# A nanobody against a DUF488 family protein

Target, a DUF488 family protein or one domain of it: MPIRMKRIYAPIEAEDGKRVLVDRLWPRGVSKLEAKIDEWPKILTPSNELRKWYHQDMVAHWDEFKVRYMKELAAHPTELNDLRQLAVREQITLLTAAKEEQHNHVVILKQCLEQK

Starting nanobody: EVQLQASGGGLVQAGGSLRLSCAASGRTESIYNMAWFRQAPGKEREFVTAINLNLGTPSYTDSVKGRFTISRDNAKNTVYLEMNSLKPEDTAVYYCATPRGLFSWPRPDAAAYSYWGQGTQVTVSS

Computed backbone of the complex, before any changes:
């Protein structure tokens, strides 16, 4: 099944399937009850250190951010595979508060999940 | 590579209270859920309660709802079980457990859990 990506602020849809939050911090202004998050695998999100560094200059830091985030994901192969197996069995939607649609960590995570 | 240590059991009179602790060590960043099971003499191990460590959502078996409260302290990698209004039927060895993997929520089936602590005895006298 194709892995979906969307902003957590977008309307909830039946096509979302399992709603998986992939931000390290809980998004501002979002009720836990109303967001209907099924899974929150914090271990597969960019570390706070990496996130803070990236946000200092997202344009300049994007290429290195991709390498460093992939390295962080490689440190958790079992957990990454658990999410990959969920995506094989069910429709999932990866959710983020990030505004940038093209250059965000969820694009990288989706690519890692779709390999192999 | 995850180790769990349960503690806080003891002997109390019916109506009394106890607080159990389950401290995790090792690869604690991999722990997604934590559960308590109990086993009375001559019976199978049964689900009591669980908590999702990231979302904070608890689940309880019907017989303990309103009397038991599960909580977490993620900074200490510790989960607590506050047991109030204890009954003789609550007498058991209490075990904490965690499943391997991200998606075992909530799970009344002991077979879903890969890491188990040593038990702590709770005895409730009439």
């Amino acid at each position: 099944m194709p892995i979906r990506m969307k902003r957590i602020y977008a309307p909830i849809e039946a096509e979302d399937g399992k709603r998986v939050l992939v931000d390290r911090l809980w998004p501002r202004g979002v009720s836990k009850l109303e967001a209907k998050i099924d899974e929150w695998p914090k271990i597969l999100t960019p570390s706070n250190e990496l996130r803070k560094w990236y946000h200092q200059d997202m344009v300049a830091h994007w290429d290195e951010f991709k390498v460093r985030y992939m390295k962080e994901l490689a440190a958790h192969p079992t957990e990454l595979n658990d999410l990959r197996q969920l995506a094989v069995r069910e429709q999932i939607t990866l959710l983020t508060a990030a505004k940038e649609e093209q250059h965000n960590h969820v694009v990288i995570l989706k690519q890692c999940l779709e390999q192999k | 590579e995850v180790q769990l240590q349960a503690s806080g059991g003891g002997l109390v009179q019916a109506g009394g209270s106890l607080r159990l602790s389950c401290a995790a060590s090792g690869r604690t960043e991999s722990i997604y859920n934590m559960a308590w099971f109990r086993q009375a003499p001559g019976k199978e191990r049964e689900f009591v309660t669980a908590i999702n460590l990231n979302l904070g959502t608890p689940s309880y078996t019907d017989s303990v709802k309103g009397r038991f409260t599960i909580s977490r302290d993620n900074a200490k990698n510790t989960v607590y079980l506050e047991m109030n209004s204890l009954k003789p039927e609550d007498t058991a060895v209490y075990y904490c457990a965690t499943p391997r993997g991200l998606f075992s929520w909530p799970r009344p089936d002991a077979a879903a859990y890969s890491y188990w602590g040593q038990g702590t005895q709770v005895t409730v006298s009439s």

The site combined a target loop, I37 to L44, with a helical surface around E79 and D82, mixing acidic side chains with hydrophobic patches. In the starting nanobody, S30 and Y32 of CDR1 hydrogen-bonded to target E79 and E39, respectively. N54 and L55 of CDR2 lay against target W40, while L102 and F103 of CDR3 covered the surface around D82. Numbering runs sequentially along each chain and follows no antibody scheme.

All structures and effects here were predicted by a structural model and, however plausible, have not been verified by measurement.

## CDR1 and CDR2 along the W40 loop

What N54Y produced in the first round was weaker predicted binding. The binder's N54 had hydrogen-bonded to the backbone of target W40 and packed against W40 and K42. A short amide suits such a close approach to a backbone, and tyrosine was probably too long to take its place. The variant could not be positioned reliably, so its own contacts were unknown.

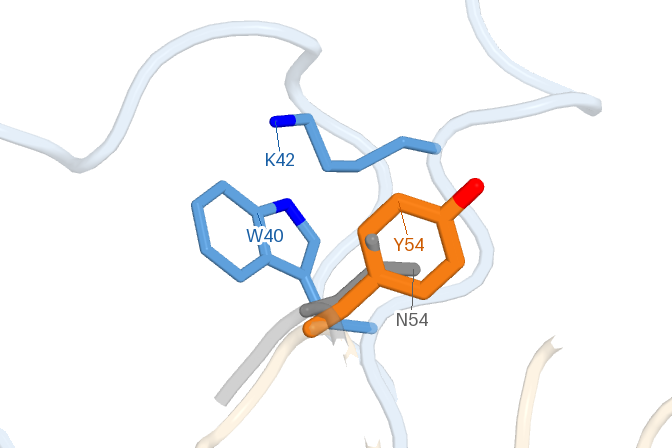
N54Y beside target W40 and K42, with the old side chain gray, the new one orange and target residues blue. The close-ups each come from a single predicted structure, whose polar contacts are dashed; only those that persist from model to model count as bonds in the text.

Next came Y32R, in CDR1, which hurt predicted binding. The binder's tyrosine had packed on target E39 and W40 and hydrogen-bonded to E39 and the W40 backbone. Arginine might seem a natural partner for a glutamate, but no convincing pose emerged. A flexible charged chain apparently could not replace a rigid polar ring.

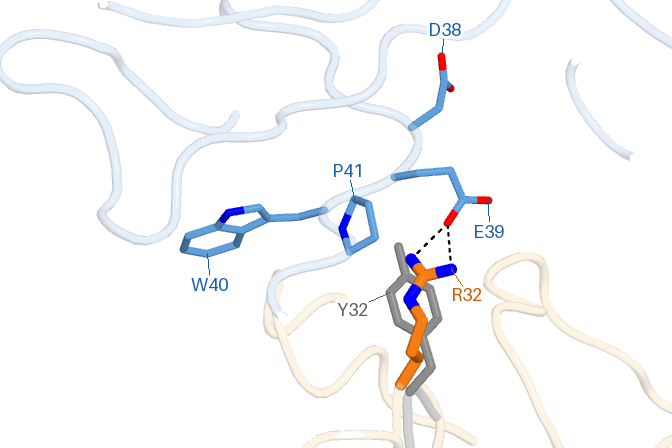
Y32R with target D38, E39, W40 and P41.

The variant combining R27Q, L55V and L102E was predicted to engage the target far less strongly than the working design. The binder's R27 had only grazed target A75, but L55 had rested on I37 and W40, and L102 on P41, E79 and D82. Valine shortened one hydrophobic contact, and glutamate brought negative charge toward two acids. Either could have mattered, but the changes were not separated and the pose was uncertain.

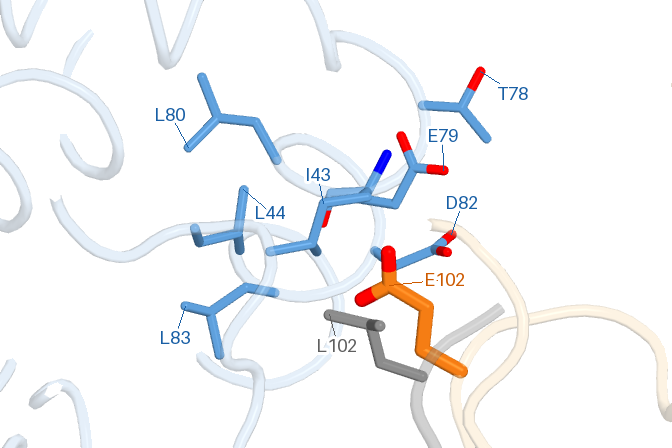
L102E laid onto the earlier design's pose, among target residues including E79, D82 and L83.

When E29Y was modeled, the complex was destabilized. The binder's E29 sat at the rim in CDR1, just brushing target I43 and H76. A ring might have added packing there, but the model found no dependable arrangement, and such faint original contacts did not explain the loss.

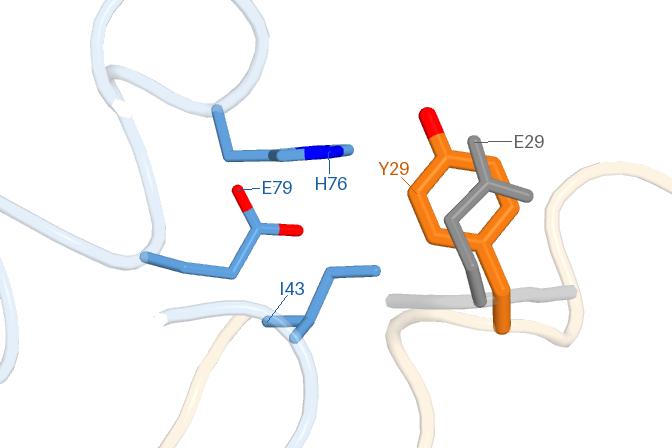
E29Y near target I43, H76 and E79.

## The flank of CDR3 and the I37 patch

After R107V, the predicted affinity was higher, and the change entered the working design. Neither arginine nor valine at this CDR3 position kept steady contact with the target. The contacts therefore offered no explanation, although an indirect effect on the loop's shape was possible.

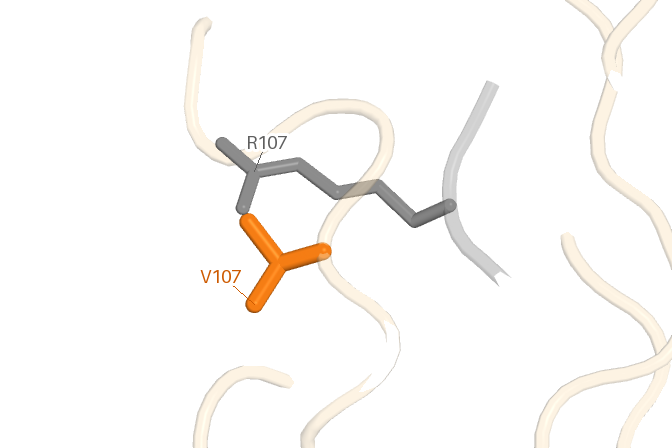
R107V, with no target residue close enough to be drawn.

For the L55Y variant, computed binding strength shrank sharply. In the working design, this CDR2 leucine packed against target I37, E39 and W40. Tyrosine is longer, flatter and polar at its tip, and may not have fitted that patch. Its placement remained unresolved.

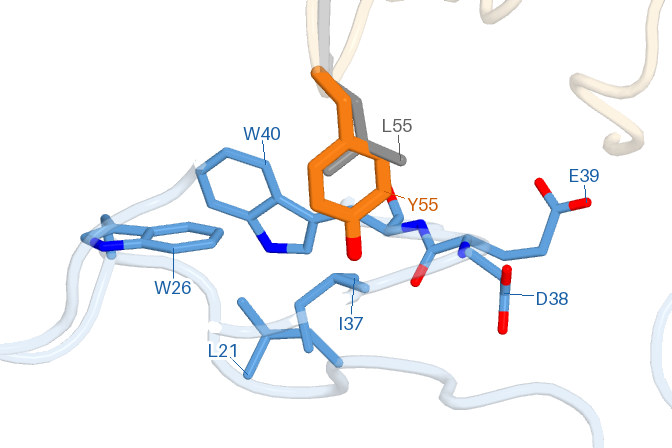
L55Y laid onto the earlier design's pose, near target residues including I37, E39 and W40.

What L55S produced was much weaker predicted binding, again without a trustworthy pose. Serine would leave most of leucine's contact with target I37 and W40 unfilled. With both a larger and a smaller residue faring badly, the patch appeared to favor a hydrophobic side chain of about leucine's size.

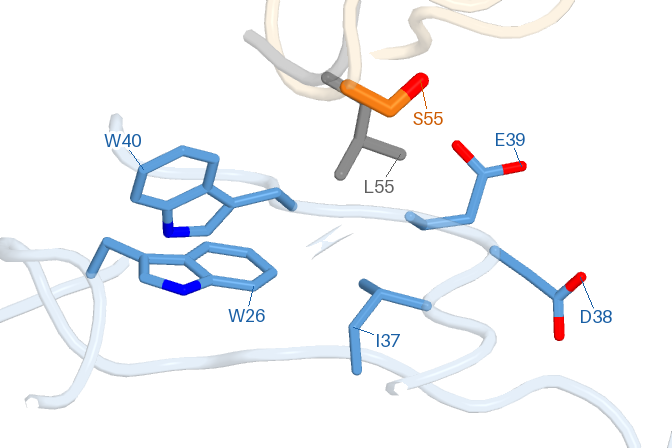
L55S laid onto the earlier design's pose, near target W26 and I37 to W40.

## Positions 32 and 102, around P41 and E79

The following round combined Y32F, N54D and L102P, which hurt predicted binding badly and left the pose in doubt. Each removed a hydrogen-bond donor from the binder. Phenylalanine lacked the hydroxyl that Y32 offered to target E39 and W40, and aspartate lacked the amide that N54 offered to the W40 backbone. Proline had no backbone NH, at a position whose backbone had bonded to target D82. This round could not apportion the loss.

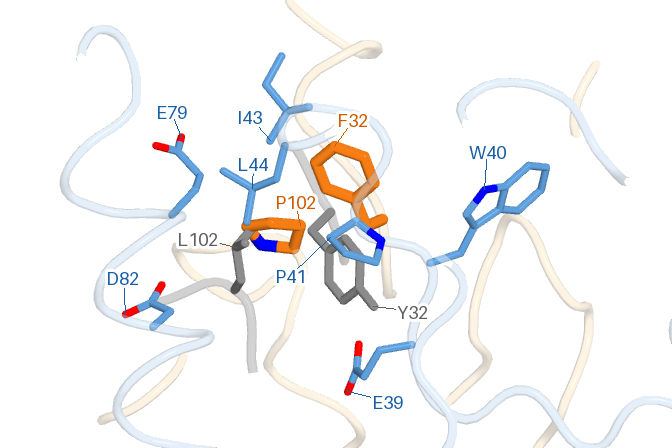
L102P and Y32F with target residues including E39, W40, P41, E79 and D82.

The L102W variant was predicted to engage the target far less strongly than the working design. The binder's leucine had packed on target E79 and D82 while its backbone hydrogen-bonded to D82. No reliable pose showed where the indole went, but its bulk may have pushed CDR3 too far away to keep that bond.

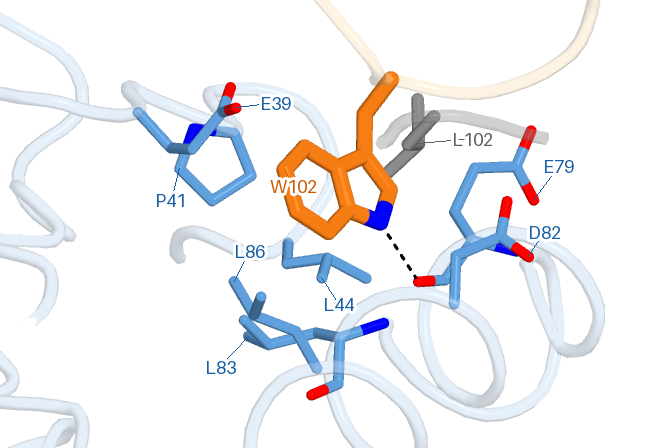
L102W among target residues including P41, L44, E79 and D82.

When Y32F was modeled alone, the complex was greatly destabilized and could not be placed with confidence. The binder kept its ring and lost only the hydroxyl, which pointed to the hydrogen bonds with target E39 and the W40 backbone as important. This change was enough for a large loss without N54D or L102P.

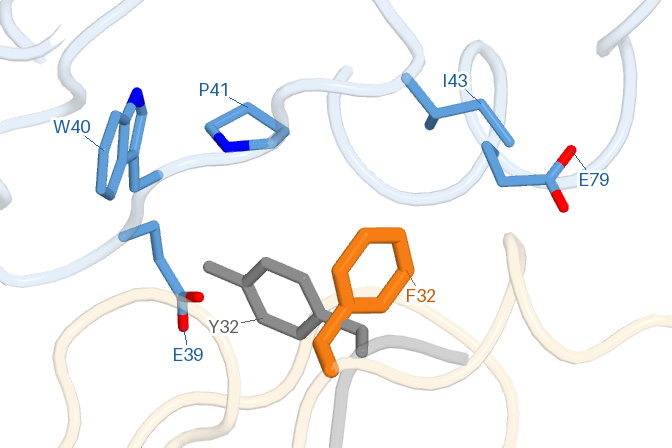
Y32F with target E39, W40, P41, I43 and E79.

After Y32H, the computed affinity was higher, and the histidine was carried forward alongside V107. The binder residue switched partners: it left target E39 and W40, packed on I43 and E79, and hydrogen-bonded to E79. Elsewhere, the binder's F103 lost a contact with target P41. Taken with the tyrosine, phenylalanine and arginine results, this suggested that position 32 needed a ring able to hydrogen-bond, with either glutamate serving as partner.

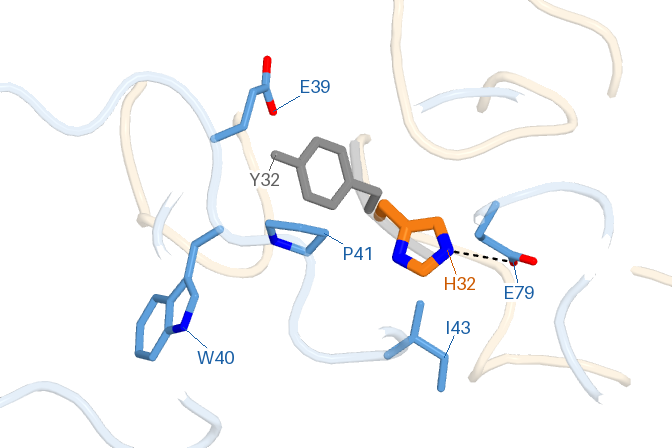
Y32H with target E39, W40, P41, I43 and E79.

## CDR3 along the D82 helix, and the neighboring loops

For the variant with N54F, L55Y and F103Y, predicted binding strength fell steeply, and no clear pose was found. Two rings replaced the binder's compact CDR2 pair against target W40, removing the amide at 54. F103, which had packed on target E39, D82, L83 and L86, gained a hydroxyl. L55Y had already caused a large loss alone, so little could be inferred about the other two.

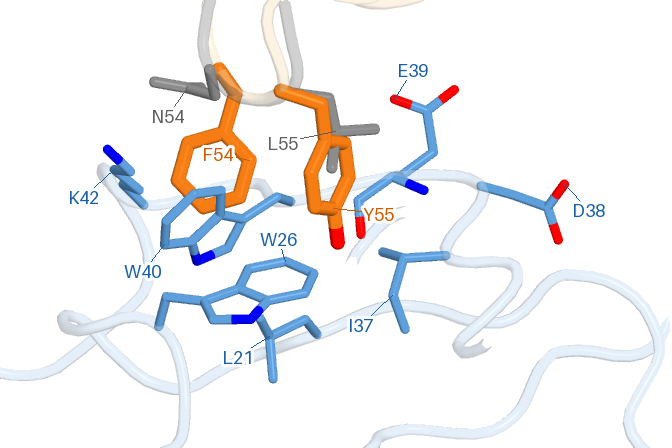
L55Y and N54F laid onto the earlier design's pose, near target residues including I37, W40 and K42.

What L55I, L102W and F103I produced together was far weaker predicted binding, with an uncertain pose. All three binder positions stayed hydrophobic, but their shapes changed against target I37 and W40, P41 and E79, and L83 and L86, respectively. The earlier result for L102W could account for the drop, leaving the isoleucines unjudged.

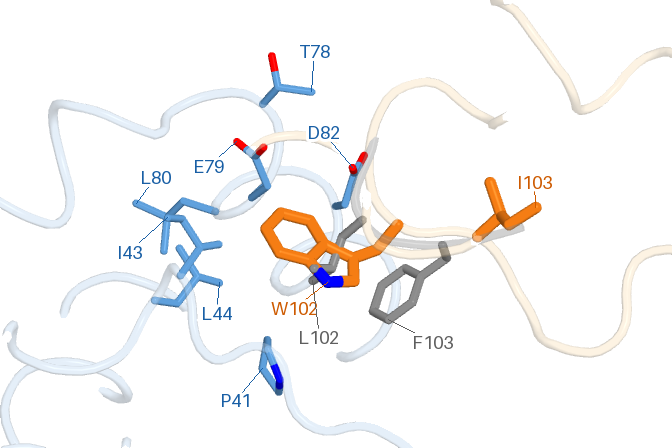
L102W and F103I laid onto the earlier design's pose, near target residues including P41, E79 and D82.

Then came S104T, in CDR3, which hurt predicted binding severely. Neither serine nor threonine held a steady contact with the target, so the contacts did not explain the result. Threonine's branched side chain may have restricted the loop as it then stood.

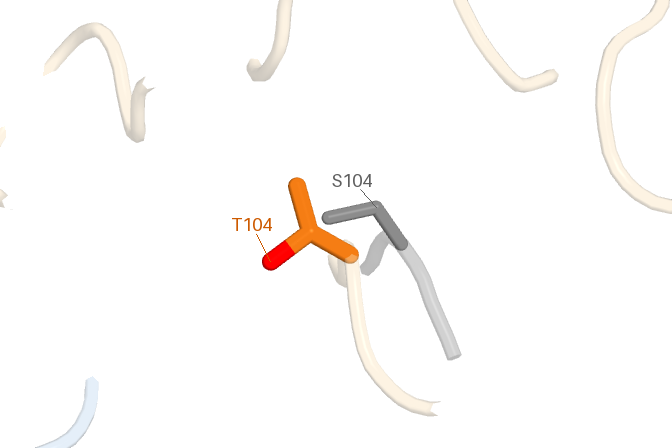
S104T, with no target residue close enough to be drawn.

The variant with F103L, S104T and W105G was predicted to engage the target more strongly than the working design, and all three changes were kept. The binder's F103 had packed on target E39, D82, L83 and L86, whereas L103 only skimmed E39. W105 had leaned on target L86, whereas G105 made no lasting contact. In exchange, T104 packed on target D82 and formed a backbone hydrogen bond to R89, and the binder's unchanged R100 gained packing on target T78.

Removing two large rings and adding a flexible glycine may have let CDR3 settle differently. No single change could take the credit, but S104T evidently behaved differently with these neighbors than it had alone.

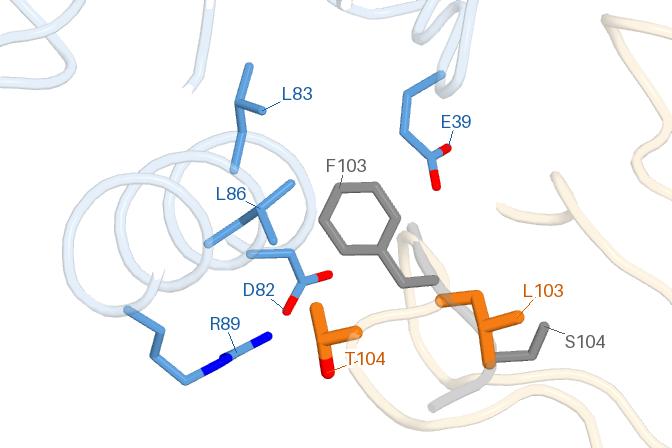
F103L and S104T with target E39, D82, L83, L86 and R89.

When N54E, L55I and L102P were modeled together, the complex was heavily destabilized and its geometry became unreliable. In the binder, glutamate removed the amide facing the target's W40 backbone, and isoleucine moved a branch at the I37 patch. Proline threatened both the packing on target P41 and E79 and the backbone bond to D82. Any of these could have contributed.

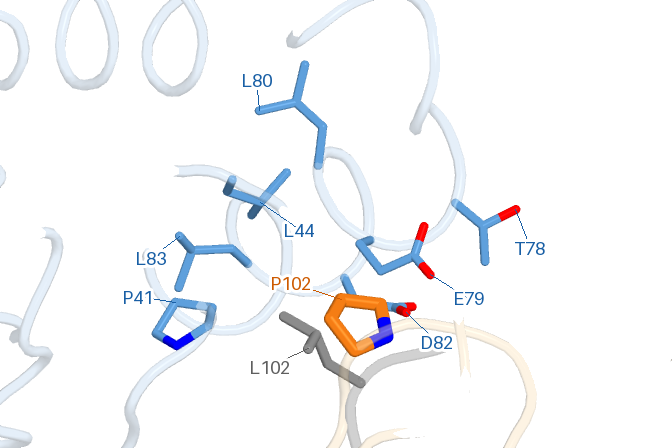
L102P laid onto the earlier design's pose, near target residues including P41, E79 and D82.

After N33S, the predicted affinity was about the same, and the working design kept its asparagine. Although it adjoined the binder's H32, this CDR1 position made no sustained target contact with either side chain, consistent with the lack of effect.

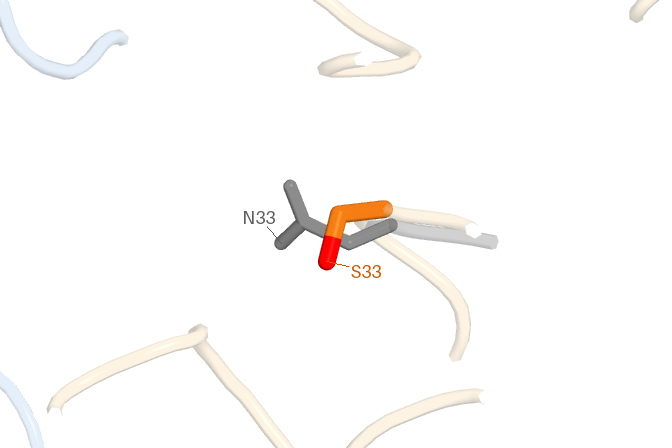
N33S, with no target residue close enough to be drawn.

## The resulting interface

The best design carried Y32H, F103L, S104T, W105G and R107V. It was predicted to bind far better than the starting nanobody, and its interface was modeled with confidence.

Final nanobody: EVQLQASGGGLVQAGGSLRLSCAASGRTESIHNMAWFRQAPGKEREFVTAINLNLGTPSYTDSVKGRFTISRDNAKNTVYLEMNSLKPEDTAVYYCATPRGLLTGPVPDAAAYSYWGQGTQVTVSS

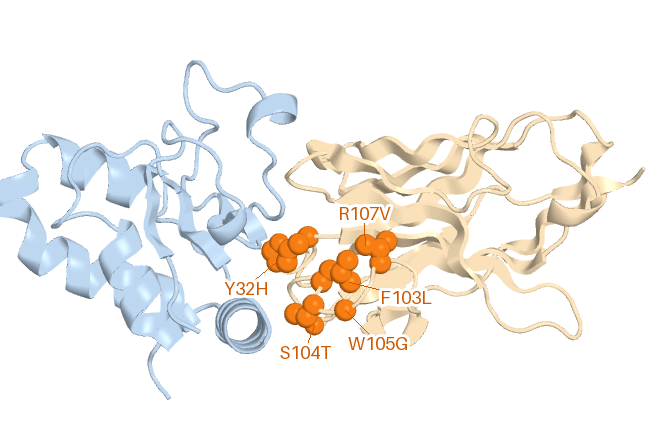
The whole final complex, with the target pale blue, the binder pale orange and side chains that differ from the start as orange spheres.

At the target's W40 loop, the predictions favored a short amide at binder position 54, bonded to the backbone, and leucine at 55, packed on I37, E39 and W40. At 32 they favored a hydrogen-bonding ring, preferably histidine against target I43 and E79. Along the helical surface they favored leucine at 102, packed on P41, E79 and D82 with its backbone bonded to D82. Binder R100 added packing and a hydrogen bond at target T78, and T104 reached D82 and R89, though that threonine was favored only together with L103 and G105. Valine at 107 helped without steady contact.

The predictions argued against tyrosine at 29 or 54, phenylalanine or arginine at 32, tyrosine or serine at 55, and tryptophan at 102. Acids at 54 or 102 and proline at 102 appeared only in unfavorable combinations, so the case against them was less direct. Overall, the modeled site favored closely fitting side chains and well-placed hydrogen bonds over added bulk.